Residue choices in a three-helix minibinder against a DUF721 domain-containing protein

The binder covers a mostly greasy surface on the target: a loop near the start of the chain, then one face of the helix that follows. Basic residues sit among the hydrophobic ones, and an acidic residue lies near the far end of the helix. The target is a DUF721 domain-containing protein from the Patescibacteria group. Every structure and binding outcome here was computed, not measured, and any of them may be mistaken.

Target sequence: MSLEPIRRFLPRAIQTAGIAEQVTAARVLFEAKQSLVRLWGEEKAAYVEMVSFAEGTLKIASRAGAALQELKMQTVRFQNDVNRVLGGKVVKKILLVNK

Starting binder sequence: SNDDDKKAEMLFELLFGVLVLIKFIKAELKKGDDPELRGMLKEAKKLKKEVEKMVMNGSFDELQDTAKEFSKLAKAFMKFINQ

Predicted complex (target, then binder):
Amino acid sequence: MSLEPIRRFLPRAIQTAGIAEQVTAARVLFEAKQSLVRLWGEEKAAYVEMVSFAEGTLKIASRAGAALQELKMQTVRFQNDVNRVLGGKVVKKILLVNK
Amino acid sequence: SNDDDKKAEMLFELLFGVLVLIKFIKAELKKGDDPELRGMLKEAKKLKKEVEKMVMNGSFDELQDTAKEFSKLAKAFMKFINQ
């Protein structure tokens, strides 16, 4: 797979910063869901939604208060697994919200 | 697994490429409307939807085919703007 044709037209860092940030956020949400599936299994992980990622904060929502409470108790284990896959301390804070 | 980690990396590199391509096609359209550029934009948006579906499903089944379509479109766009 080659992205060489588009690289010639890649804008300077400023012009692509918003796209890079958007893609990073999408990857964090993807990897966070995969990490939760590893921790809880698919059925239980489906009770929560990975809502957004910005400025180091991963926002997670659920209608199931019990699921949020369990995730709160396992936050360190979960956050460490996400950051292991991402290759650094990308997720700095987890925000849990009831929806 | 290491194989799934590499596929995920490729998937998000492809997402970045598609978003950048869409941005550039839109910038060219602002310089002057063109039916060929509109066709390329439509195709690029289709590729974006295919990539987003793989992200949502956690599936890599169409990754290679979608990347090939992206490369063809990116090359066609570069040829268009260099003529």

On the target, the loop runs roughly from S2 to T16 and the helix from I19 to Q34. In the starting model, the binder's first helix did most of the covering. Its F12, L15, F16 and L19 lay along the target helix, while its L21 and F24 met the loop. The binder's third helix added F70, S71, K75 and M78 against the loop. Each trial below is compared with the incumbent, the best design so far.

1. Trial 1 combined L to I at position 15, L to V at position 21 and F to I at position 70. Predicted affinity was much lower, and the incumbent stayed. Binder L15 had rested on target V23, L21 on I6, and F70 on L3 and I6. The model with the edits was too uncertain for new contacts to be read. V is smaller than L, and I lacks the aromatic ring of F, so lost greasy surface may have contributed.

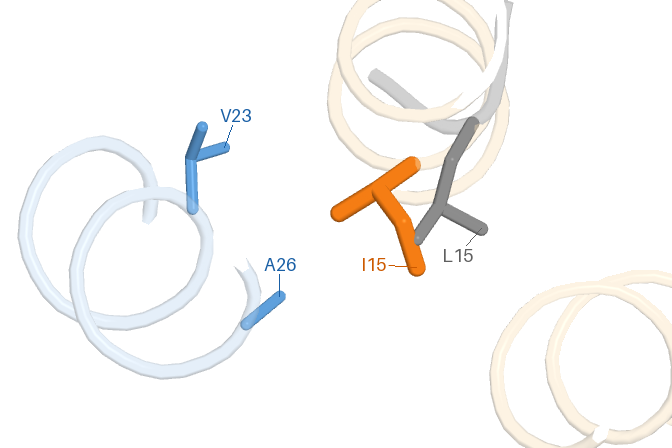
L15I beside target V23 and A26, with the old side chain in gray, the new one in orange and the target's residues in blue. Throughout, dashed lines are the polar contacts of just the one model drawn; some don't hold up in repeat predictions, and the text doesn't count them.

2. Trial 2 made V to I at position 55, in the second helix, and F to A at position 60, in a loop. The result was a much lower predicted affinity, so neither edit was kept. Both original side chains had only brushed target F30, and the new model gave no dependable placement. A is far smaller than F and has no ring, which may have mattered, but such light contacts do not really explain so large a drop.

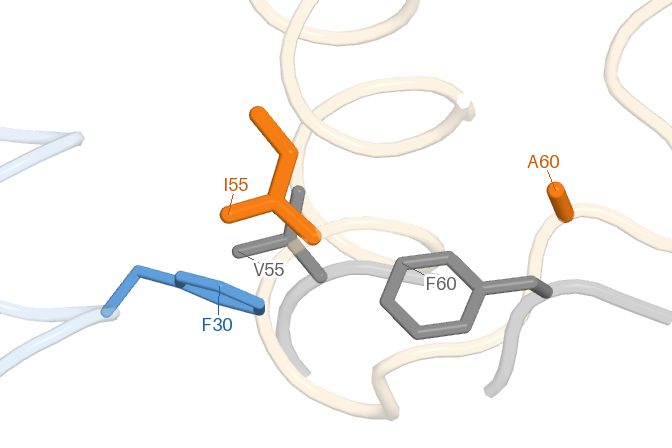
V55I and F60A near target F30.

3. Trial 3 brought F to A at position 12, F to W at position 24 and S to T at position 71. Predicted affinity fell a long way, and the incumbent was unchanged. Binder F12 had been buried against V23, A26, R27 and F30 of the target helix. F24 had covered F9, L10 and P11, and S71 had hydrogen-bonded to the backbone of S2. Losing the large F12 side chain is a plausible cause, though the trial cannot separate it from the other edits.

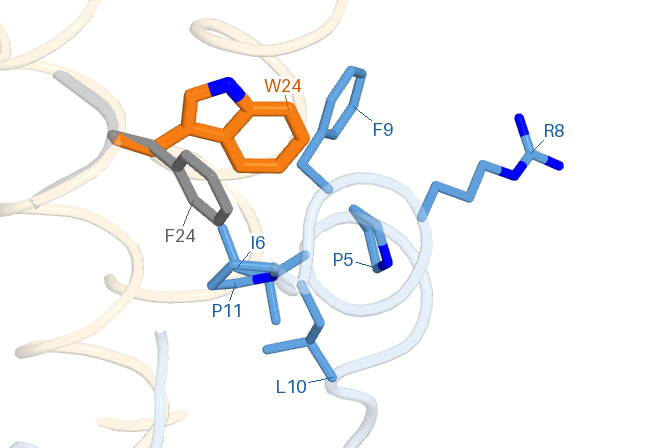
F24W laid onto the earlier design's pose, near target P5, I6, R8, F9, L10 and P11.

4. Trial 4 tested L to F at position 21, V to I at position 55 and N to H at position 82. Predicted affinity was about the same, and the incumbent stayed. The new I55 rested on target A26 and F30, but F21 lost the hold that L21 had on I6, and H82 touched nothing steadily, as N82 had before it. Elsewhere, binder A8 gained F30 and L19 gained Q22, while F12 lost V23 and A26 and F16 lost A20. These gains and losses may roughly have cancelled.

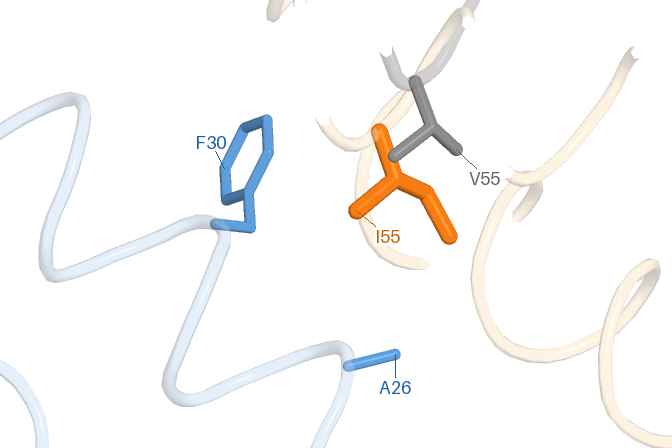
V55I beside target A26 and F30.

5. Trial 5 changed M to F at position 10, E to D at position 13 and F to L at position 24. This time predicted affinity was higher, and all three edits entered the incumbent. Binder M10 had touched only target M1, whereas F10 also covered S2 and L3. D13 still made only light contact, now with L3 and I6. L24 exchanged F9 and L10 for I14 while keeping P11, and neighboring K23 also reached I14. The larger aromatic side chain at position 10 may have helped, but the edits were not tested apart.

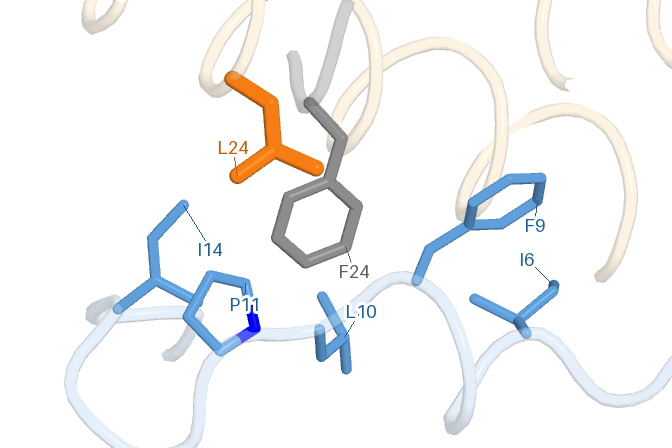
F24L near target I6, F9, L10, P11 and I14.

6. Trial 6 put I in place of L at position 19, M in place of L at position 24 and I in place of Q at position 64. Predicted affinity was much lower, and the incumbent held. Binder L19 had sat on target I19 and Q22, L24 on P11 and I14, and Q64 only lightly against M1. No reliable new contacts emerged. All three replacements are hydrophobic, so the old contacts give no clear reason for the fall.

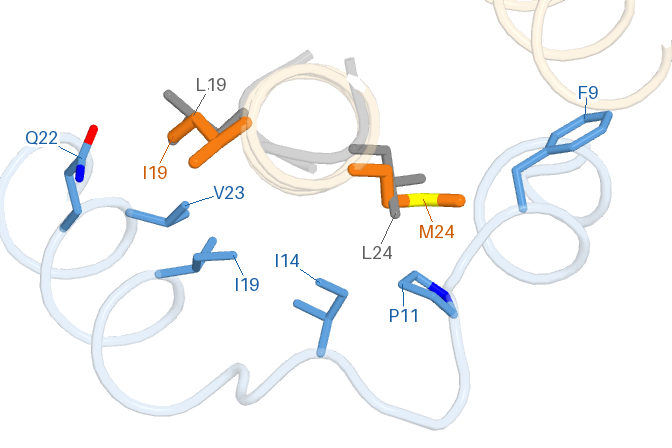
L24M and L19I near target F9, P11, I14, I19, Q22 and V23.

7. Trial 7 paired L to I at position 19 with L to M at position 63, in the third helix. Again predicted affinity was much lower, and the edits were dropped. Binder L19 had covered target I19 and Q22, and L63 had covered M1. Greasy side chains replaced greasy ones, so the contacts leave the size of the loss unexplained.

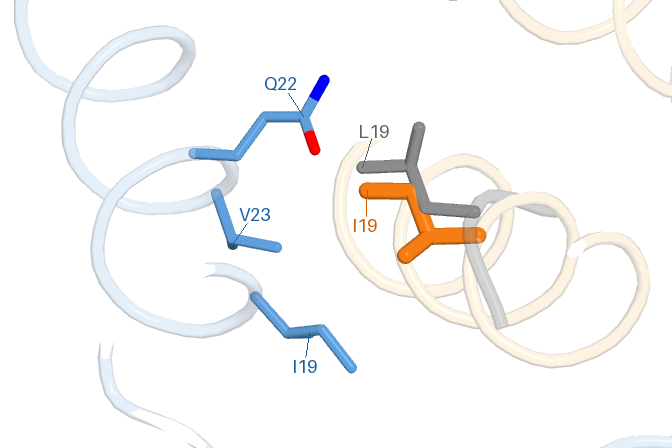
L19I beside target I19, Q22 and V23.

8. Trial 8 introduced E to P at position 9, K to E at position 23 and L to F at position 63. It came out with much lower predicted affinity, leaving the incumbent in place. Binder E9 had formed a salt bridge with target R27. K23 had packed on I14 and hydrogen-bonded to the backbone of Q15, and L63 had met M1. P carries no charge to pair with R27, which may be part of the cause.

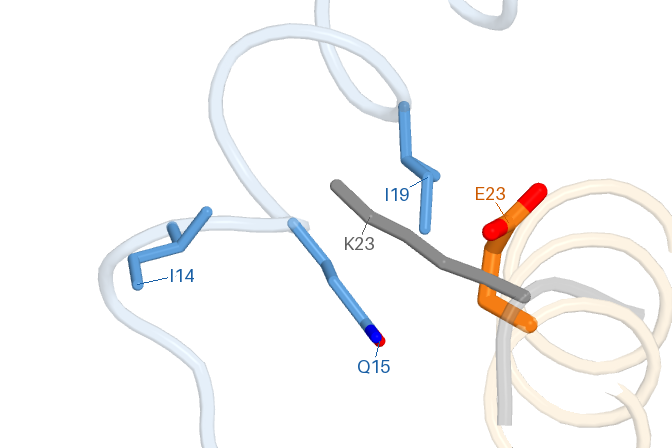
K23E near target I14, Q15 and I19.

9. Trial 9 placed D at position 12 instead of F, and R at position 19 instead of L. Predicted affinity dropped sharply, and the incumbent was retained. F12 had been packed among target V23, A26, R27 and F30, and L19 against I19 and Q22. Both edits set a charged side chain on a largely greasy surface, a likely reason for the loss.

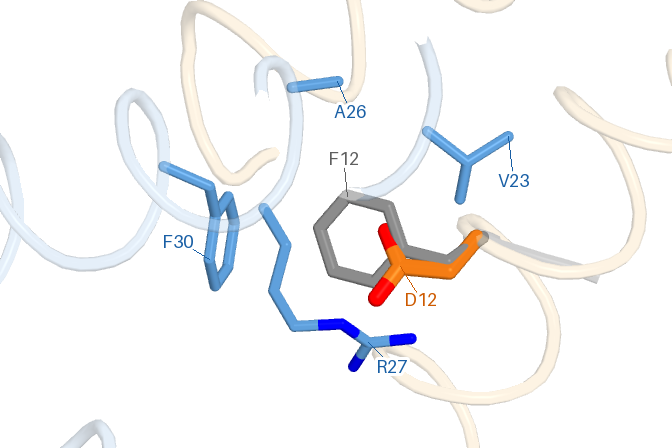
F12D laid onto the earlier design's pose, near target V23, A26, R27 and F30.

10. Trial 10 swapped L for Q at position 63 and Q for M at position 64. Predicted affinity was lower, though less drastically than in trial 9, and the incumbent stayed. Binder L63 had covered target M1, and Q63 held nothing steadily. M64 took up contact with M1 instead, which evidently did not make up the difference in the model. Polar Q may suit this greasy spot poorly.

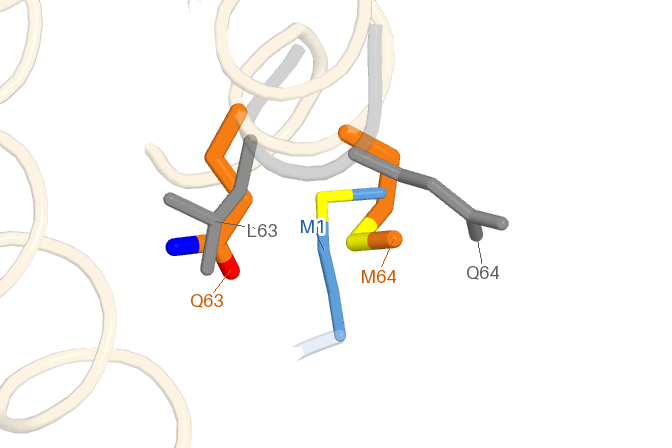
Q64M and L63Q beside target M1.

11. Trial 11 replaced A with K at position 8 and V with K at position 20. The outcome was higher predicted affinity, and both edits were carried forward. K8 kept A8's contact with target F30 and added a salt bridge to E31. K20 kept L10 and I19, added I14 and hydrogen-bonded to the backbone of P11. Binder L11 also gained F30, and L24 gained L10. The opposite charges of K8 and E31 offer one sensible reason, with K20 a possible contributor.

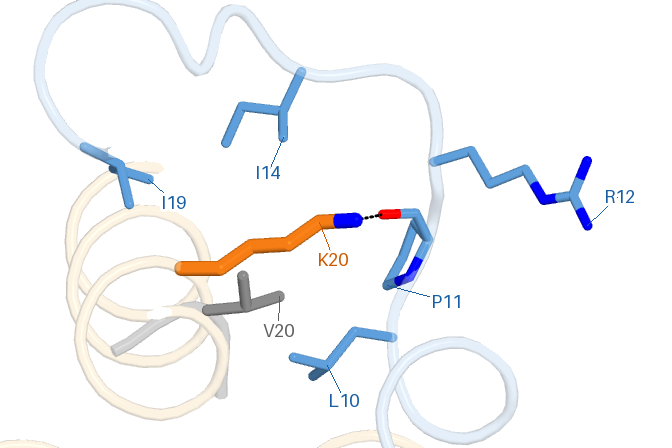
V20K near target L10, P11, R12, I14 and I19.

12. Trial 12 exchanged D for L at position 13 and L for M at position 14. Much lower predicted affinity followed, and the incumbent remained. Binder D13 had rested on target L3, and L14 had only grazed I6. The new placement could not be trusted, and these modest contacts do not account for the fall.

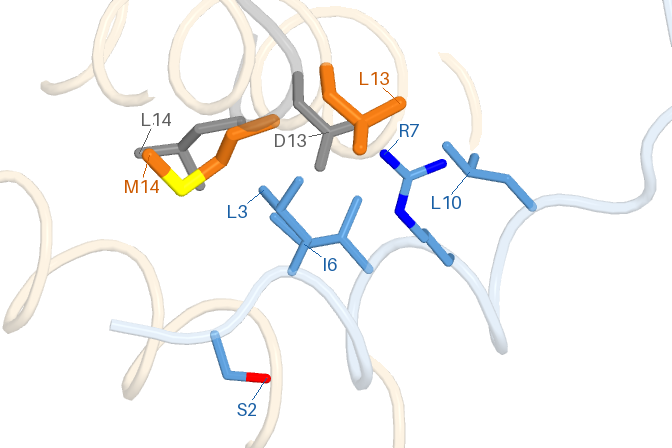
D13L and L14M near target S2, L3, I6, R7 and L10.

13. Trial 13 set Y at position 15 in place of L and Q at position 70 in place of F. Predicted affinity was again much lower, so the edits went no further. L15 had packed on target V23, and F70 on I6. Both new side chains are more polar than the ones they replaced, which may suit these hydrophobic neighbors less well.

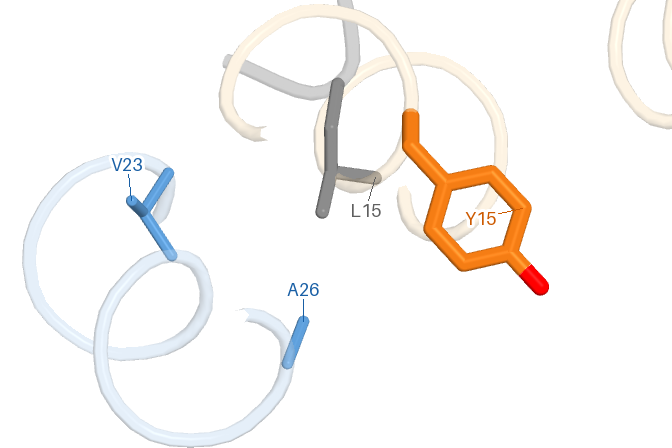
L15Y beside target V23 and A26.

14. Trial 14 turned K to E at position 8, L to I at position 14 and K to R at position 23. The model gave much lower predicted affinity, and the incumbent kept its place. K8 had paired with target E31, so E8 would bring two negative charges together, a probable contributor. L14 had barely met I6. K23 had packed on I14 and bonded to the backbone of Q15. R keeps the positive charge of K, so charge alone gives no reason to blame that edit.

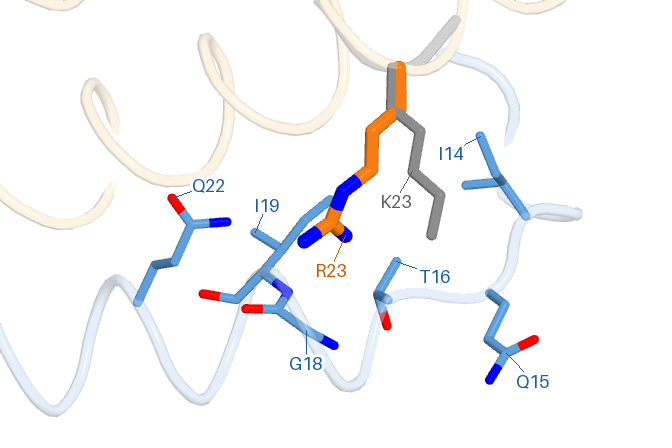
K23R laid onto the earlier design's pose, near target I14, Q15, T16, G18, I19 and Q22.

15. Trial 15 took E to A at position 9 and M to W at position 56, in the second helix. Predicted affinity was much lower, and the incumbent survived. Binder E9 had formed its salt bridge with target R27, which uncharged A cannot do. M56 had packed on E49. The missing charge is a reasonable suspect, but the much bulkier W56 was never tested separately.

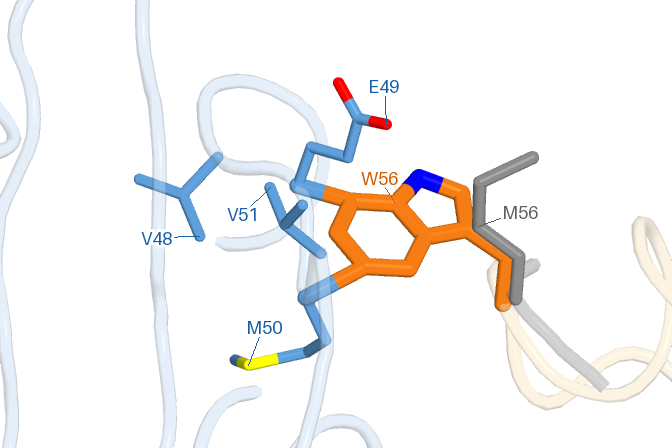
M56W near target V48, E49, M50 and V51.

16. Trial 16 carried S to N at positions 59 and 71 and M to E at position 78. Predicted affinity was higher, and the three edits joined the incumbent. N59 touched nothing steadily, just like S59. S71 had lacked a steady contact in the incumbent, while N71 packed on target R7 and hydrogen-bonded to the backbone of P5 and R7. E78 gave up P11, kept F9 and formed a salt bridge with R7. The binder also shifted: F10 gained E4 but lost M1, L21 and L24 gained F9, L11 lost F30, and K20 lost L10. Opposite charges at E78 and R7 probably helped.

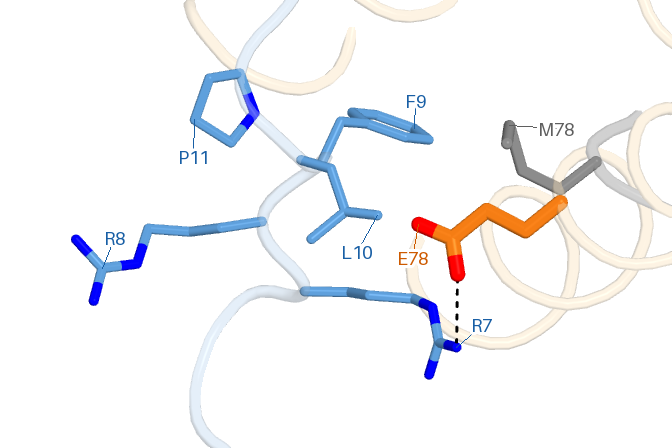
M78E near target R7, R8, F9, L10 and P11.

17. Trial 17 tried K to R at position 7, F to W at position 16 and L to R at position 21. Predicted affinity was lower, and the incumbent was not replaced. Neither K7 nor R7 of the binder held a steady contact. W16 kept target I19 and V23 but traded T16 for A20. R21 lost L21's packing on F9, F10 lost E4, and L24 lost F9 and R12. Charged R in a greasy spot may explain part of the loss.

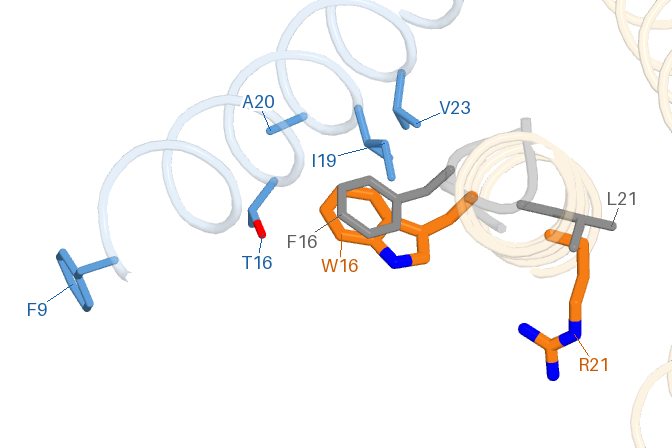
F16W and L21R near target F9, T16, I19, A20 and V23.

The best design overall is therefore the incumbent formed in trial 16, with predicted affinity far higher than the starting design's.

Final binder sequence: SNDDDKKKEFLFDLLFGVLKLIKLIKAELKKGDDPELRGMLKEAKKLKKEVEKMVMNGNFDELQDTAKEFNKLAKAFEKFINQ

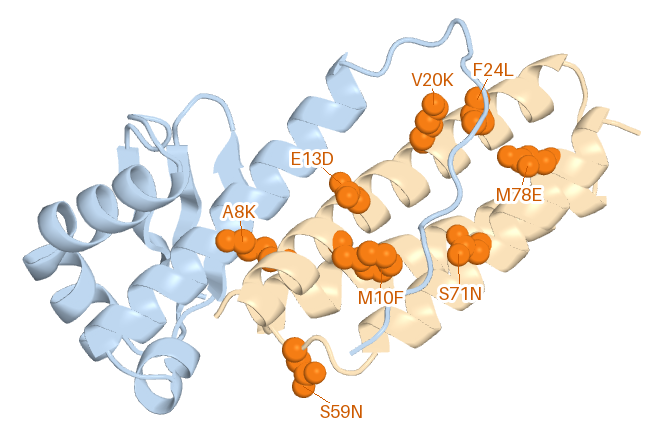
The whole final complex, with the target in pale blue, the binder in pale orange and the side chains that differ from the start as orange spheres.

What this target wants from a binder, as far as the predictions go, is a greasy first helix with charges placed at its edges. Binder F12, L15, F16 and L19 carry the contact with the target helix. The predictions favor keeping F at 12 and L at 15 and 19, since every trial that changed them lost affinity, though always alongside other edits. W at position 16 was also part of a losing set.

Against the target loop, F10 and L24 belong to the best design, while W or M at position 24 appeared only in losing sets. At position 21, L looks safer than V or R, and F brought no gain. F70 and L63 also seem worth keeping, because every set that replaced either one fared worse.

Charge should answer charge: E9 toward target R27, K8 toward E31 and E78 toward R7. Removing E9 or reversing K8 coincided with large predicted losses. K20 and N71 add hydrogen bonds to the loop's backbone, and K23 is best left alone, as both E and R there came with large drops.

The main things to avoid are polar or charged side chains facing the target's greasy patches, and like charges facing each other. Even mild swaps such as L to I at position 19 deserve caution. Because edits were always tested in groups, each of these lessons about a single position remains tentative.